What is the most distinctive feature of this site? It is a glutamate in an exposed loop, followed directly by a glutamine and a lysine, so that negative, neutral polar and positive side chains stand in a row beside greasier ground. The target is a bacterial CBS domain-containing protein, and the binder is a nanobody, a single antibody domain.

The target sequence: MFSKMNEKSASAKSRLRCREIMTDNVLTTTGVMSLRDAAQMMKDGDIGVLPVVEQKTNKLVGIVTDRDIVVRAVAVGKGADAIVAEAMTTELFTAKPDDFAFEAIRTMGERQVRRIPIVDEAGVLQGIVSMADIALEMEDEREIAETLEEISSGASFWKKG
The starting binder, the first parent sequence: QVQLQESGGGLVQPGGSLRLSCAASGTTIKDRLLGWYRQAPGKERELVASINSDGETAYAESVEGRFTISRDNVKNTLYLQMNSLKPEDTAMYYCRDFYTDSWGQGTQVTVSS

Co-folded model of the target and the binder:
Amino acid sequence: MFSKMNEKSASAKSRLRCREIMTDNVLTTTGVMSLRDAAQMMKDGDIGVLPVVEQKTNKLVGIVTDRDIVVRAVAVGKGADAIVAEAMTTELFTAKPDDFAFEAIRTMGERQVRRIPIVDEAGVLQGIVSMADIALEMEDEREIAETLEEISSGASFWKKG
Amino acid sequence: QVQLQESGGGLVQPGGSLRLSCAASGTTIKDRLLGWYRQAPGKERELVASINSDGETAYAESVEGRFTISRDNVKNTLYLQMNSLKPEDTAMYYCRDFYTDSWGQGTQVTVSS
């Protein structure tokens, strides 16, 4: 018999707060950093996403991904000396540390984003919740399926294929 | 919301100078990342200069040494001083606030002899 937190944890994990599952030691960039330097940070950190913050306040102003660099800079002929602000996304869907994790999951599905930045009342970045973070926290496939069924219509989203 | 309005464009001879202005309303510009773009006919818009909240500036290689971006926080206005103008600088010039992804309507600069 494995530790019996699984049954109790399934109910408790549907009540997890974003602060409990988020990655809170997040590398960030600024809008003026070159895409070369941002890509180097991604390479050195083995990460595909950098939150873009205002350097004095750490308020979130955007997100840039490795895909953004490819699609918005490389594909349109911009060199590696272009700045992060040219490739970043500024239309952001965020959550607060005390929001339920299932709300972040639903937002990911509805807005077709893979990450939700977590910001406080002043807009200061606290962390990021990703689909991978959720999957690691919910190790049981039944747990994951039950959580997603609870939040969404599920069937079309999880079509077996 | 944020409104940006450019002015100062016009016709100028090669080697001449112009100063573009971008008046902002709906926000103060002092805490923003701002930039000037240009778009020549048939080409994509390109960033020519940027300035962040700390006053740090960056320039496209094609304009470095000739253009100077600055801002006046009292007048809430962004400037682009354009010196030693060349025919290749002919374009519609736009200011942009990167944080709200707001653009002005543009001002035409034409450099011809």
């Amino acid at each position: 018999m494995f530790s019996k937190m699984n049954e109790k944890s399934a109910s408790a994990k549907s009540r997890l707060r974003c602060r409990e599952i988020m990655t809170d030691n997040v590398l960030t960039t600024t809008g003026v950093m070159s895409l070369r330097d941002a890509a180097q940070m991604m390479k050195d950190g083995d990460i595909g996403v950098l939150p873009v913050v205002e350097q004095k306040t750490n308020k979130l102003v955007g997100i840039v991904t490795d895909r953004d660099i490819v699609v918005r800079a490389v594909a349109v002929g911009k060199g590696a000396d272009a700045i992060v602000a040219e490739a970043m996304t500024t239309e952001l869907f965020t959550a607060k540390p005390d929001d339920f994790a299932f709300e972040a999951i639903r937002t990911m599905g509805e807005r077709q984003v893979r990450r939700i930045p977590i910001v406080d009342e002043a807009g200061v970045l606290q962390g990021i919740v990703s689909m991978a973070d959720i999957a690691l926290e919910m190790e049981d496939e039944r747990e994951i399926a039950e959580t997603l069924e609870e939040i969404s219509s599920g069937a079309s989203f999880w079509k077996k294929g | 919301q944020v409104q940006l309005q450019e002015s100062g464009g016009g016709l100028v001879q090669p080697g001449g100078s112009l100063r573009l202005s971008c008046a902002a309303s709906g926000t103060t510009i002092k805490d923003r990342l701002l930039g000037w773009y240009r778009q020549a006919p048939g080409k994509e818009r390109e960033l020519v200069a940027s300035i962040n909240s700390d006053g740090e500036t960056a320039y496209a290689e094609s304009v470095e040494g000739r253009f100077t971006i600055s801002r006046d926080n009292v007048k809430n206005t962004l400037y682009l001083q354009m010196n030693s103008l060349k025919p290749e600088d002919t374009a519609m010039y736009y200011c942009r606030d990167f944080y709200t992804d707001s653009w002005g309507q543009g001002t035409q600069v034409t450099v011809s002899s």

How does the starting nanobody sit on it? Residues are counted straight along each chain, not by an antibody scheme. The glutamate is the target's E54, with Q55 and K56 beside it. The binder's S53 and Y99 hydrogen-bond to E54, and its D54 to Q55. L33 rests on the target's G31 and V32, N52 on V32, Y99 also on V61, F98 on A85, and L47 on I83 and E86. All structures and binding outcomes here, however plausible, are computed predictions, not measurements.

How should a mutant with D to G at position 31 and L to V at position 33 be ranked against the parent sequence? Both sit in the first binding loop (CDR1), where D31 only grazes the target's E54 and L33 covers G31 and V32.

Far below it, by prediction, so the parent sequence stays. The model finds no dependable placement for either new residue. Valine offers less greasy surface than leucine, which may be part of the loss, though the two substitutions are not separated.

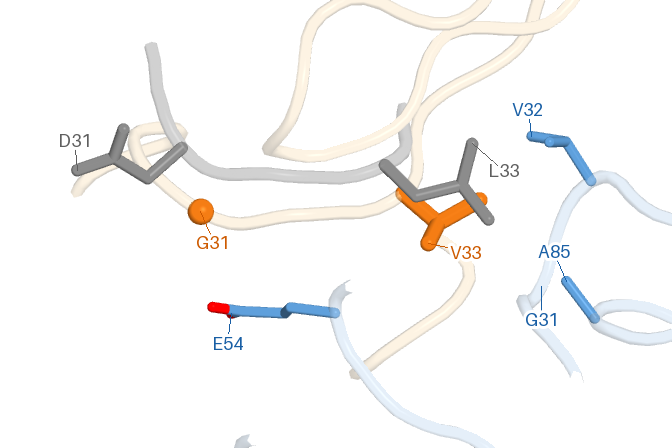
Close-up of L to V at position 33 and D to G at position 31, with the target's G31, V32, E54 and A85; the old side chains are gray, the new ones orange and the target's residues blue. Throughout, dashed lines are the polar contacts of just the one model drawn; a bond that most other predictions lack is treated as absent in the text.

Which direction does affinity move with D to H at position 54 and F to L at position 98? D54, in the second loop (CDR2), hydrogen-bonds to the target's Q55; F98, in the third (CDR3), lies on A85.

Sharply downward, the prediction says, and the parent sequence is kept. Neither new residue has a reliable modelled position. Leucine lacks phenylalanine's aromatic ring, a plausible cost here, but histidine may share the blame.

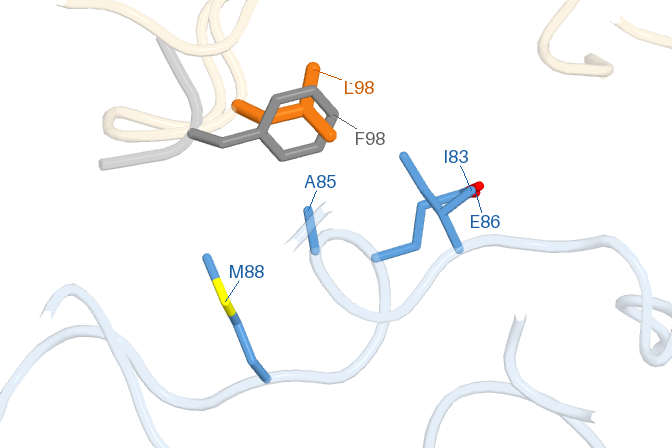
Close-up of F to L at position 98, with the target's I83, A85, E86 and M88.

Better, worse or tie: L to G at position 33 with Y to W at position 99? L33 covers the target's G31 and V32, while Y99, in CDR3, hydrogen-bonds to E54 and rests on V61.

Much worse, as predicted, and the parent sequence stands. The contacts of both new residues are unresolved. Glycine has no side chain to cover the greasy patch, which probably hurts; the tryptophan's share is unknown.

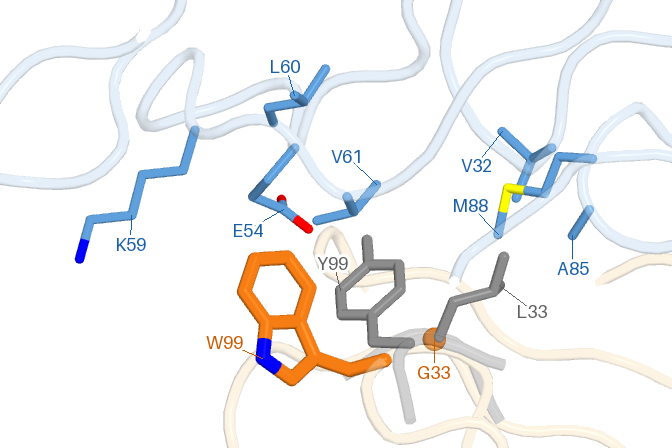
Close-up of Y to W at position 99 and L to G at position 33, laid onto the earlier design's pose, with the target's V32, E54, K59, L60, V61, A85 and M88.

Would D to G at position 54, R to Q at position 96 and Y to K at position 99 strengthen the binder's grip? D54 bonds to the target's Q55, R96 in CDR3 only brushes A85, and Y99 reaches E54 and V61.

No, the grip is predicted to weaken greatly, and the parent sequence is unchanged. No trustworthy contacts emerge. A lysine might be drawn to E54's opposite charge, but it also puts a charged group near greasy V61, and glycine gives up D54's side chain altogether.

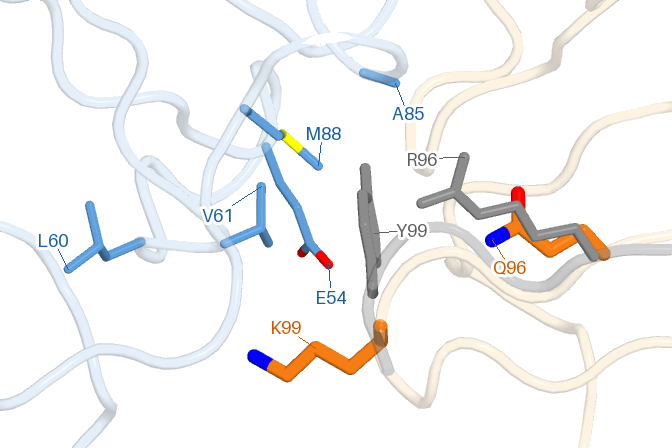
Close-up of Y to K at position 99 and R to Q at position 96, with the target's E54, L60, V61, A85 and M88.

Is a mutant with N to D at position 52 and S to A at position 53 expected to keep, gain or lose binding? Both lie in CDR2: N52 rests on the target's V32, and S53 hydrogen-bonds to E54.

It is likely to gain binding, and it becomes the new parent sequence. D52 still rests on V32, while A53 gives up the hydrogen bond and simply lies against E54. The neighboring D54 now bonds to the backbone of the target's Q55 and K56, and L33 leaves V32 for A85. Those D54 bonds may repay the lost one, but the pair cannot be credited separately.

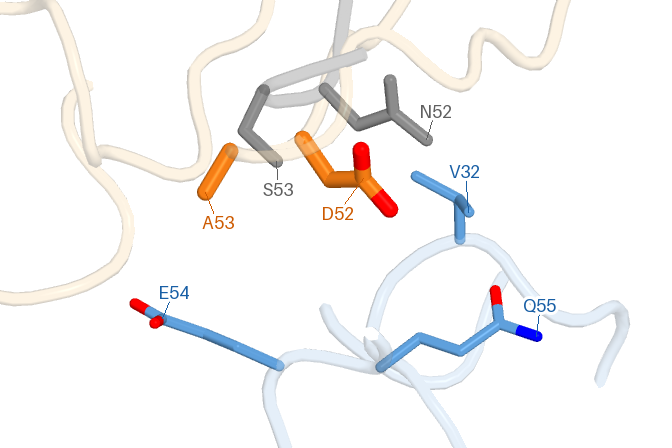
Close-up of N to D at position 52 and S to A at position 53, with the target's V32, E54 and Q55.

What is the verdict on L to I at position 33, D to I at position 52 and D to N at position 54? L33 now touches the target's G31 and A85, D52 rests on V32, and D54 holds the backbone of Q55 and K56 while lying against K56.

Strongly detrimental, by prediction; the parent sequence remains. The new contacts cannot be read with confidence. Asparagine lacks the negative charge that suits nearby K56, a likely factor among three changes that are not told apart.

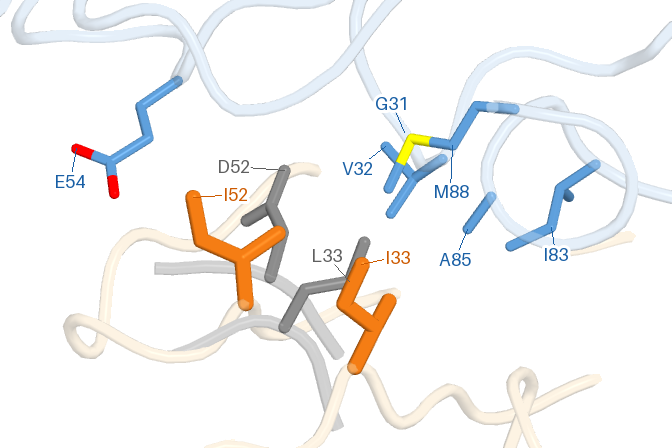
Close-up of L to I at position 33 and D to I at position 52, with the target's G31, V32, E54, I83, A85 and M88.

How does a mutant with D to Y at position 52 and Y to H at position 99 rank against the parent sequence? D52 rests on the target's V32; Y99 bonds to E54 and rests on V61.

Far below, the model predicts, so nothing is carried forward. It gives no firm placement for either residue. Tyrosine is far bulkier than aspartate and may not fit beside V32, but histidine could be equally responsible.

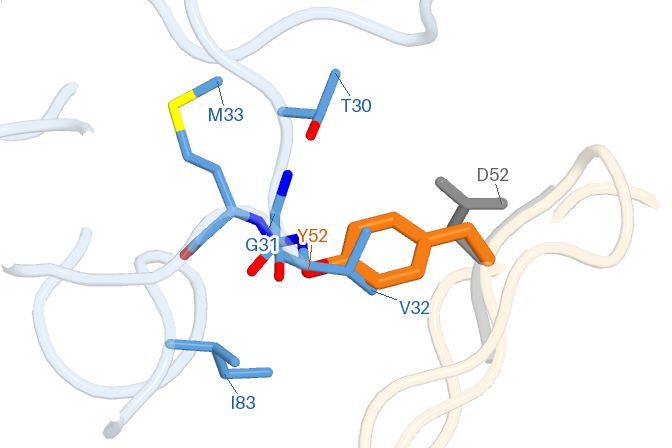
Close-up of D to Y at position 52, laid onto the earlier design's pose, with the target's T30, G31, V32, M33 and I83.

Which way does affinity go with T to L at position 28, I to V at position 29 and Y to L at position 99? T28 and I29, in CDR1, have no steady contact with the target, whereas Y99 bonds to E54 and rests on V61.

Upward, by prediction, and this mutant becomes the parent sequence. Positions 28 and 29 still make no steady contact. L99 loses the bond to E54 and lies only lightly near V61, M88 and T90, while D54 also settles against Q55. A greasy side chain plausibly suits V61 and M88, though the light contacts hardly account for the gain.

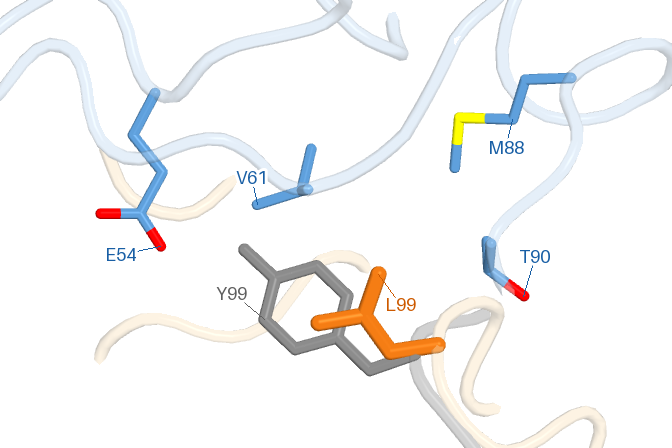
Close-up of Y to L at position 99, with the target's E54, V61, M88 and T90.

Better, worse or tie: L to F at position 33 with D to S at position 54? L33 touches the target's G31 and A85; D54 bonds to the backbone of Q55 and K56 and lies against both.

Worse, the prediction says, though not drastically, and the parent sequence is retained. F33 actually spreads over G31, V32, A85 and M88, and A58 now meets V32. S54 turns to E54, bonding through both its side chain and its own backbone, and still touches K56. The likeliest cost is the aspartate's negative charge beside K56; more contact does not guarantee better binding.

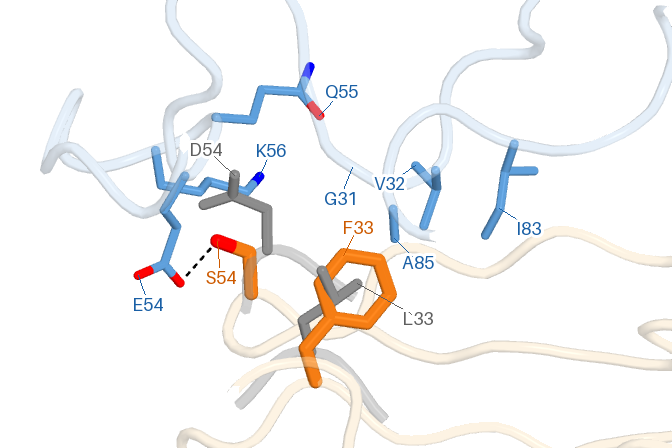
Close-up of L to F at position 33 and D to S at position 54, with the target's G31, V32, E54, Q55, K56, I83 and A85.

Would D to I at position 52, D to M at position 54 and L to F at position 99 tighten the grip? D52 rests on the target's V32, D54 holds Q55 and K56, and L99 lies lightly near V61, M88 and T90.

No, a large loss is predicted, and the parent sequence stays. No new contact can be trusted. Two negative charges vanish, one of them beside K56, which may explain much of it; phenylalanine's part is unclear.

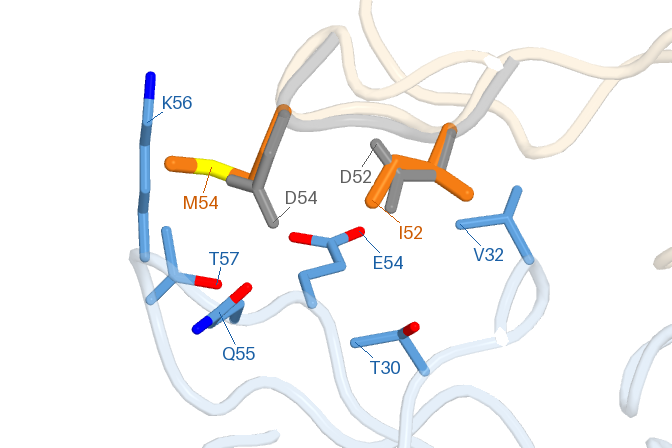
Close-up of D to M at position 54 and D to I at position 52, laid onto the earlier design's pose, with the target's T30, V32, E54, Q55, K56 and T57.

Should D to N at position 52, A to S at position 58 and L to D at position 99 keep, gain or lose binding? D52 rests on the target's V32, A58 in CDR2 skims V32 and I83, and L99 lies near V61, M88 and T90.

It is likely to lose a great deal, so the parent sequence holds. The modelled contacts are again unresolved. A charged aspartate beside greasy V61 and M88 is a probable culprit, without clearing the other two substitutions.

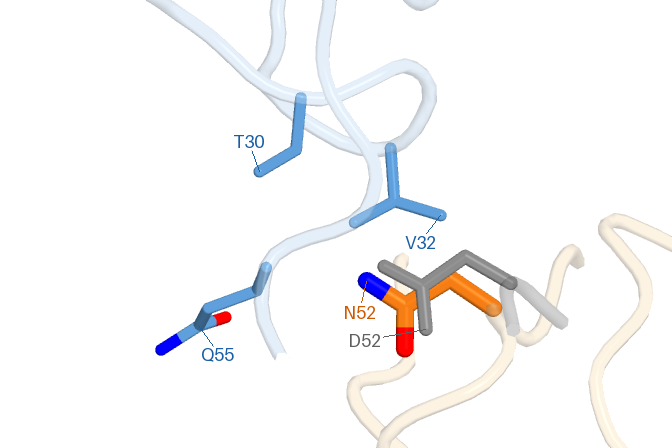
Close-up of D to N at position 52, with the target's T30, V32 and Q55.

What is the verdict on D to E at position 54 with F to L at position 98? The binder's D54 holds the target's Q55 and K56, and F98 rests on A85.

Heavily detrimental, as predicted; the parent sequence is kept. The binder's new glutamate still bonds to the backbone of Q55 and K56, and adds T57, but it also presses against the target's own E54, where like charges should repel. L98 still touches A85, and D52 loses V32. Repulsion is a fair guess, with the lost aromatic ring a second suspect.

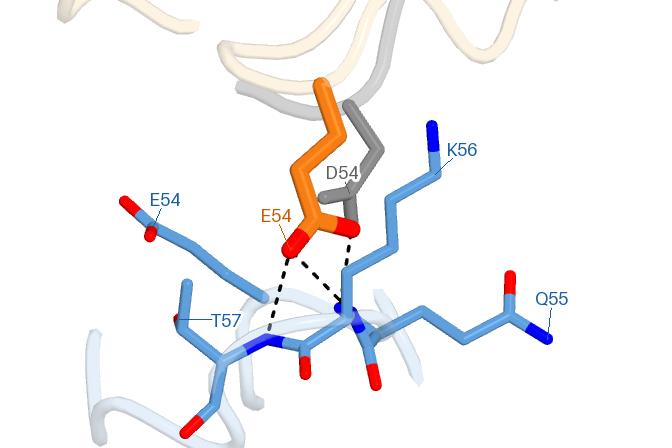
Close-up of D to E at position 54, with the target's E54, Q55, K56 and T57.

Where does a mutant with S to Y at position 50, I to Y at position 51 and F to I at position 98 rank? In CDR2, S50 skims the target's V32 and I83 and I51 skims V32; F98 lies on A85.

Far below the parent sequence, by prediction, which therefore stays. None of the three gets a settled position. Two bulky tyrosines may crowd a close-fitting spot, and isoleucine again removes the ring at position 98.

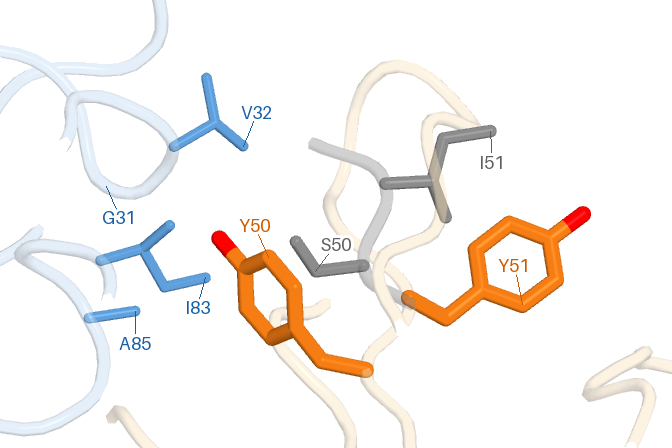
Close-up of S to Y at position 50 and I to Y at position 51, with the target's G31, V32, I83 and A85.

Which direction does affinity take with L to I at position 33 and T to S at position 100? L33 touches the target's G31 and A85; T100, in CDR3, has no steady contact.

Upward, the model predicts, and the mutant becomes the parent sequence. I33 makes only light contact with G31, V32, V61, A85 and M88, and S100 still makes none. F98, however, now reaches I83 and E86 as well as A85. That wider footing may account for the gain, but which substitution brings it about is not shown.

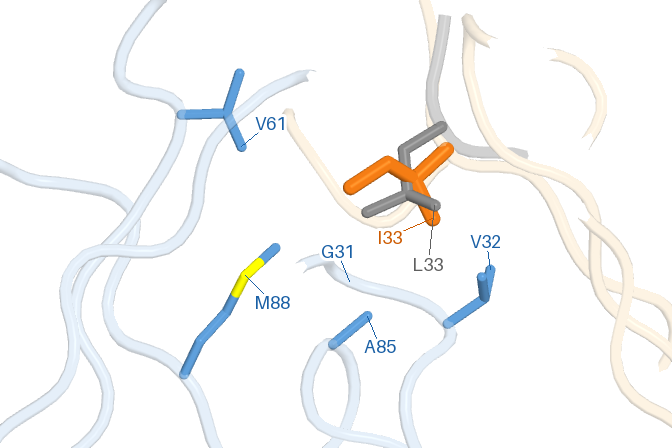
Close-up of L to I at position 33, with the target's G31, V32, V61, A85 and M88.

Better, worse or tie: A to N at position 53 with F to M at position 98? A53 lies against the target's E54, and F98 covers I83, A85 and E86.

Much worse, by prediction, so the parent sequence is left as it is. N53 gains a hydrogen bond to E54, and A60 and E61 pick up contacts with D81, yet M98 keeps I83 and A85 but loses E86. Methionine is greasy but not aromatic, so the missing ring is the likelier cost.

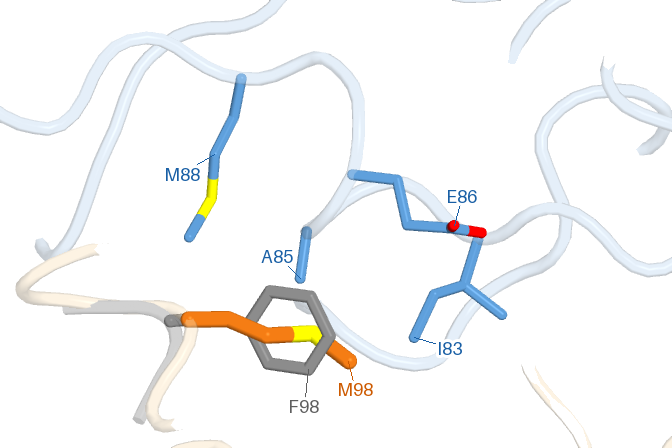
Close-up of F to M at position 98, with the target's I83, A85, E86 and M88.

Which design ends up best? It is the mutant with I33 and S100, which also carries L28, V29, D52, A53 and L99 from the earlier gains. It is predicted to bind far better than the starting nanobody.

The final binder sequence: QVQLQESGGGLVQPGGSLRLSCAASGTLVKDRILGWYRQAPGKERELVASIDADGETAYAESVEGRFTISRDNVKNTLYLQMNSLKPEDTAMYYCRDFLSDSWGQGTQVTVSS

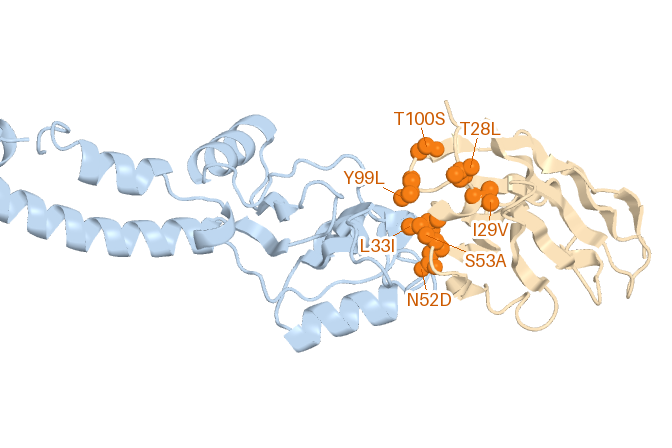
The whole final complex, with the target pale blue, the binder pale orange and the side chains that differ from the start shown as orange spheres.

What, then, does this target want from a binder? The predictions favor a short acid at position 54, holding the backbone of the target's Q55 and K56: every replacement tried there fares worse, even glutamate, though always alongside other substitutions. They favor phenylalanine at position 98, over I83, A85 and E86; leucine, isoleucine and methionine all accompany large losses.

At position 99, near V61, leucine is favored, while aromatic or charged replacements come with losses. At position 33, leucine or isoleucine looks suitable; valine, glycine and phenylalanine all appear in weaker mutants. Aspartate at 52, against V32, and small alanine at 53, against E54, belong to the best design, but their separate worth is unproven.

L47, on I83 and E86, and Y37, bonded to E86, also support the final interface, though neither is varied. What to avoid? Bulk at positions 50 to 52, a second acid pushed against the target's E54, and trading a well-placed side chain for one extra hydrogen bond. The binder's E61 sits near the target's D81, a like-charge pairing that remains untested.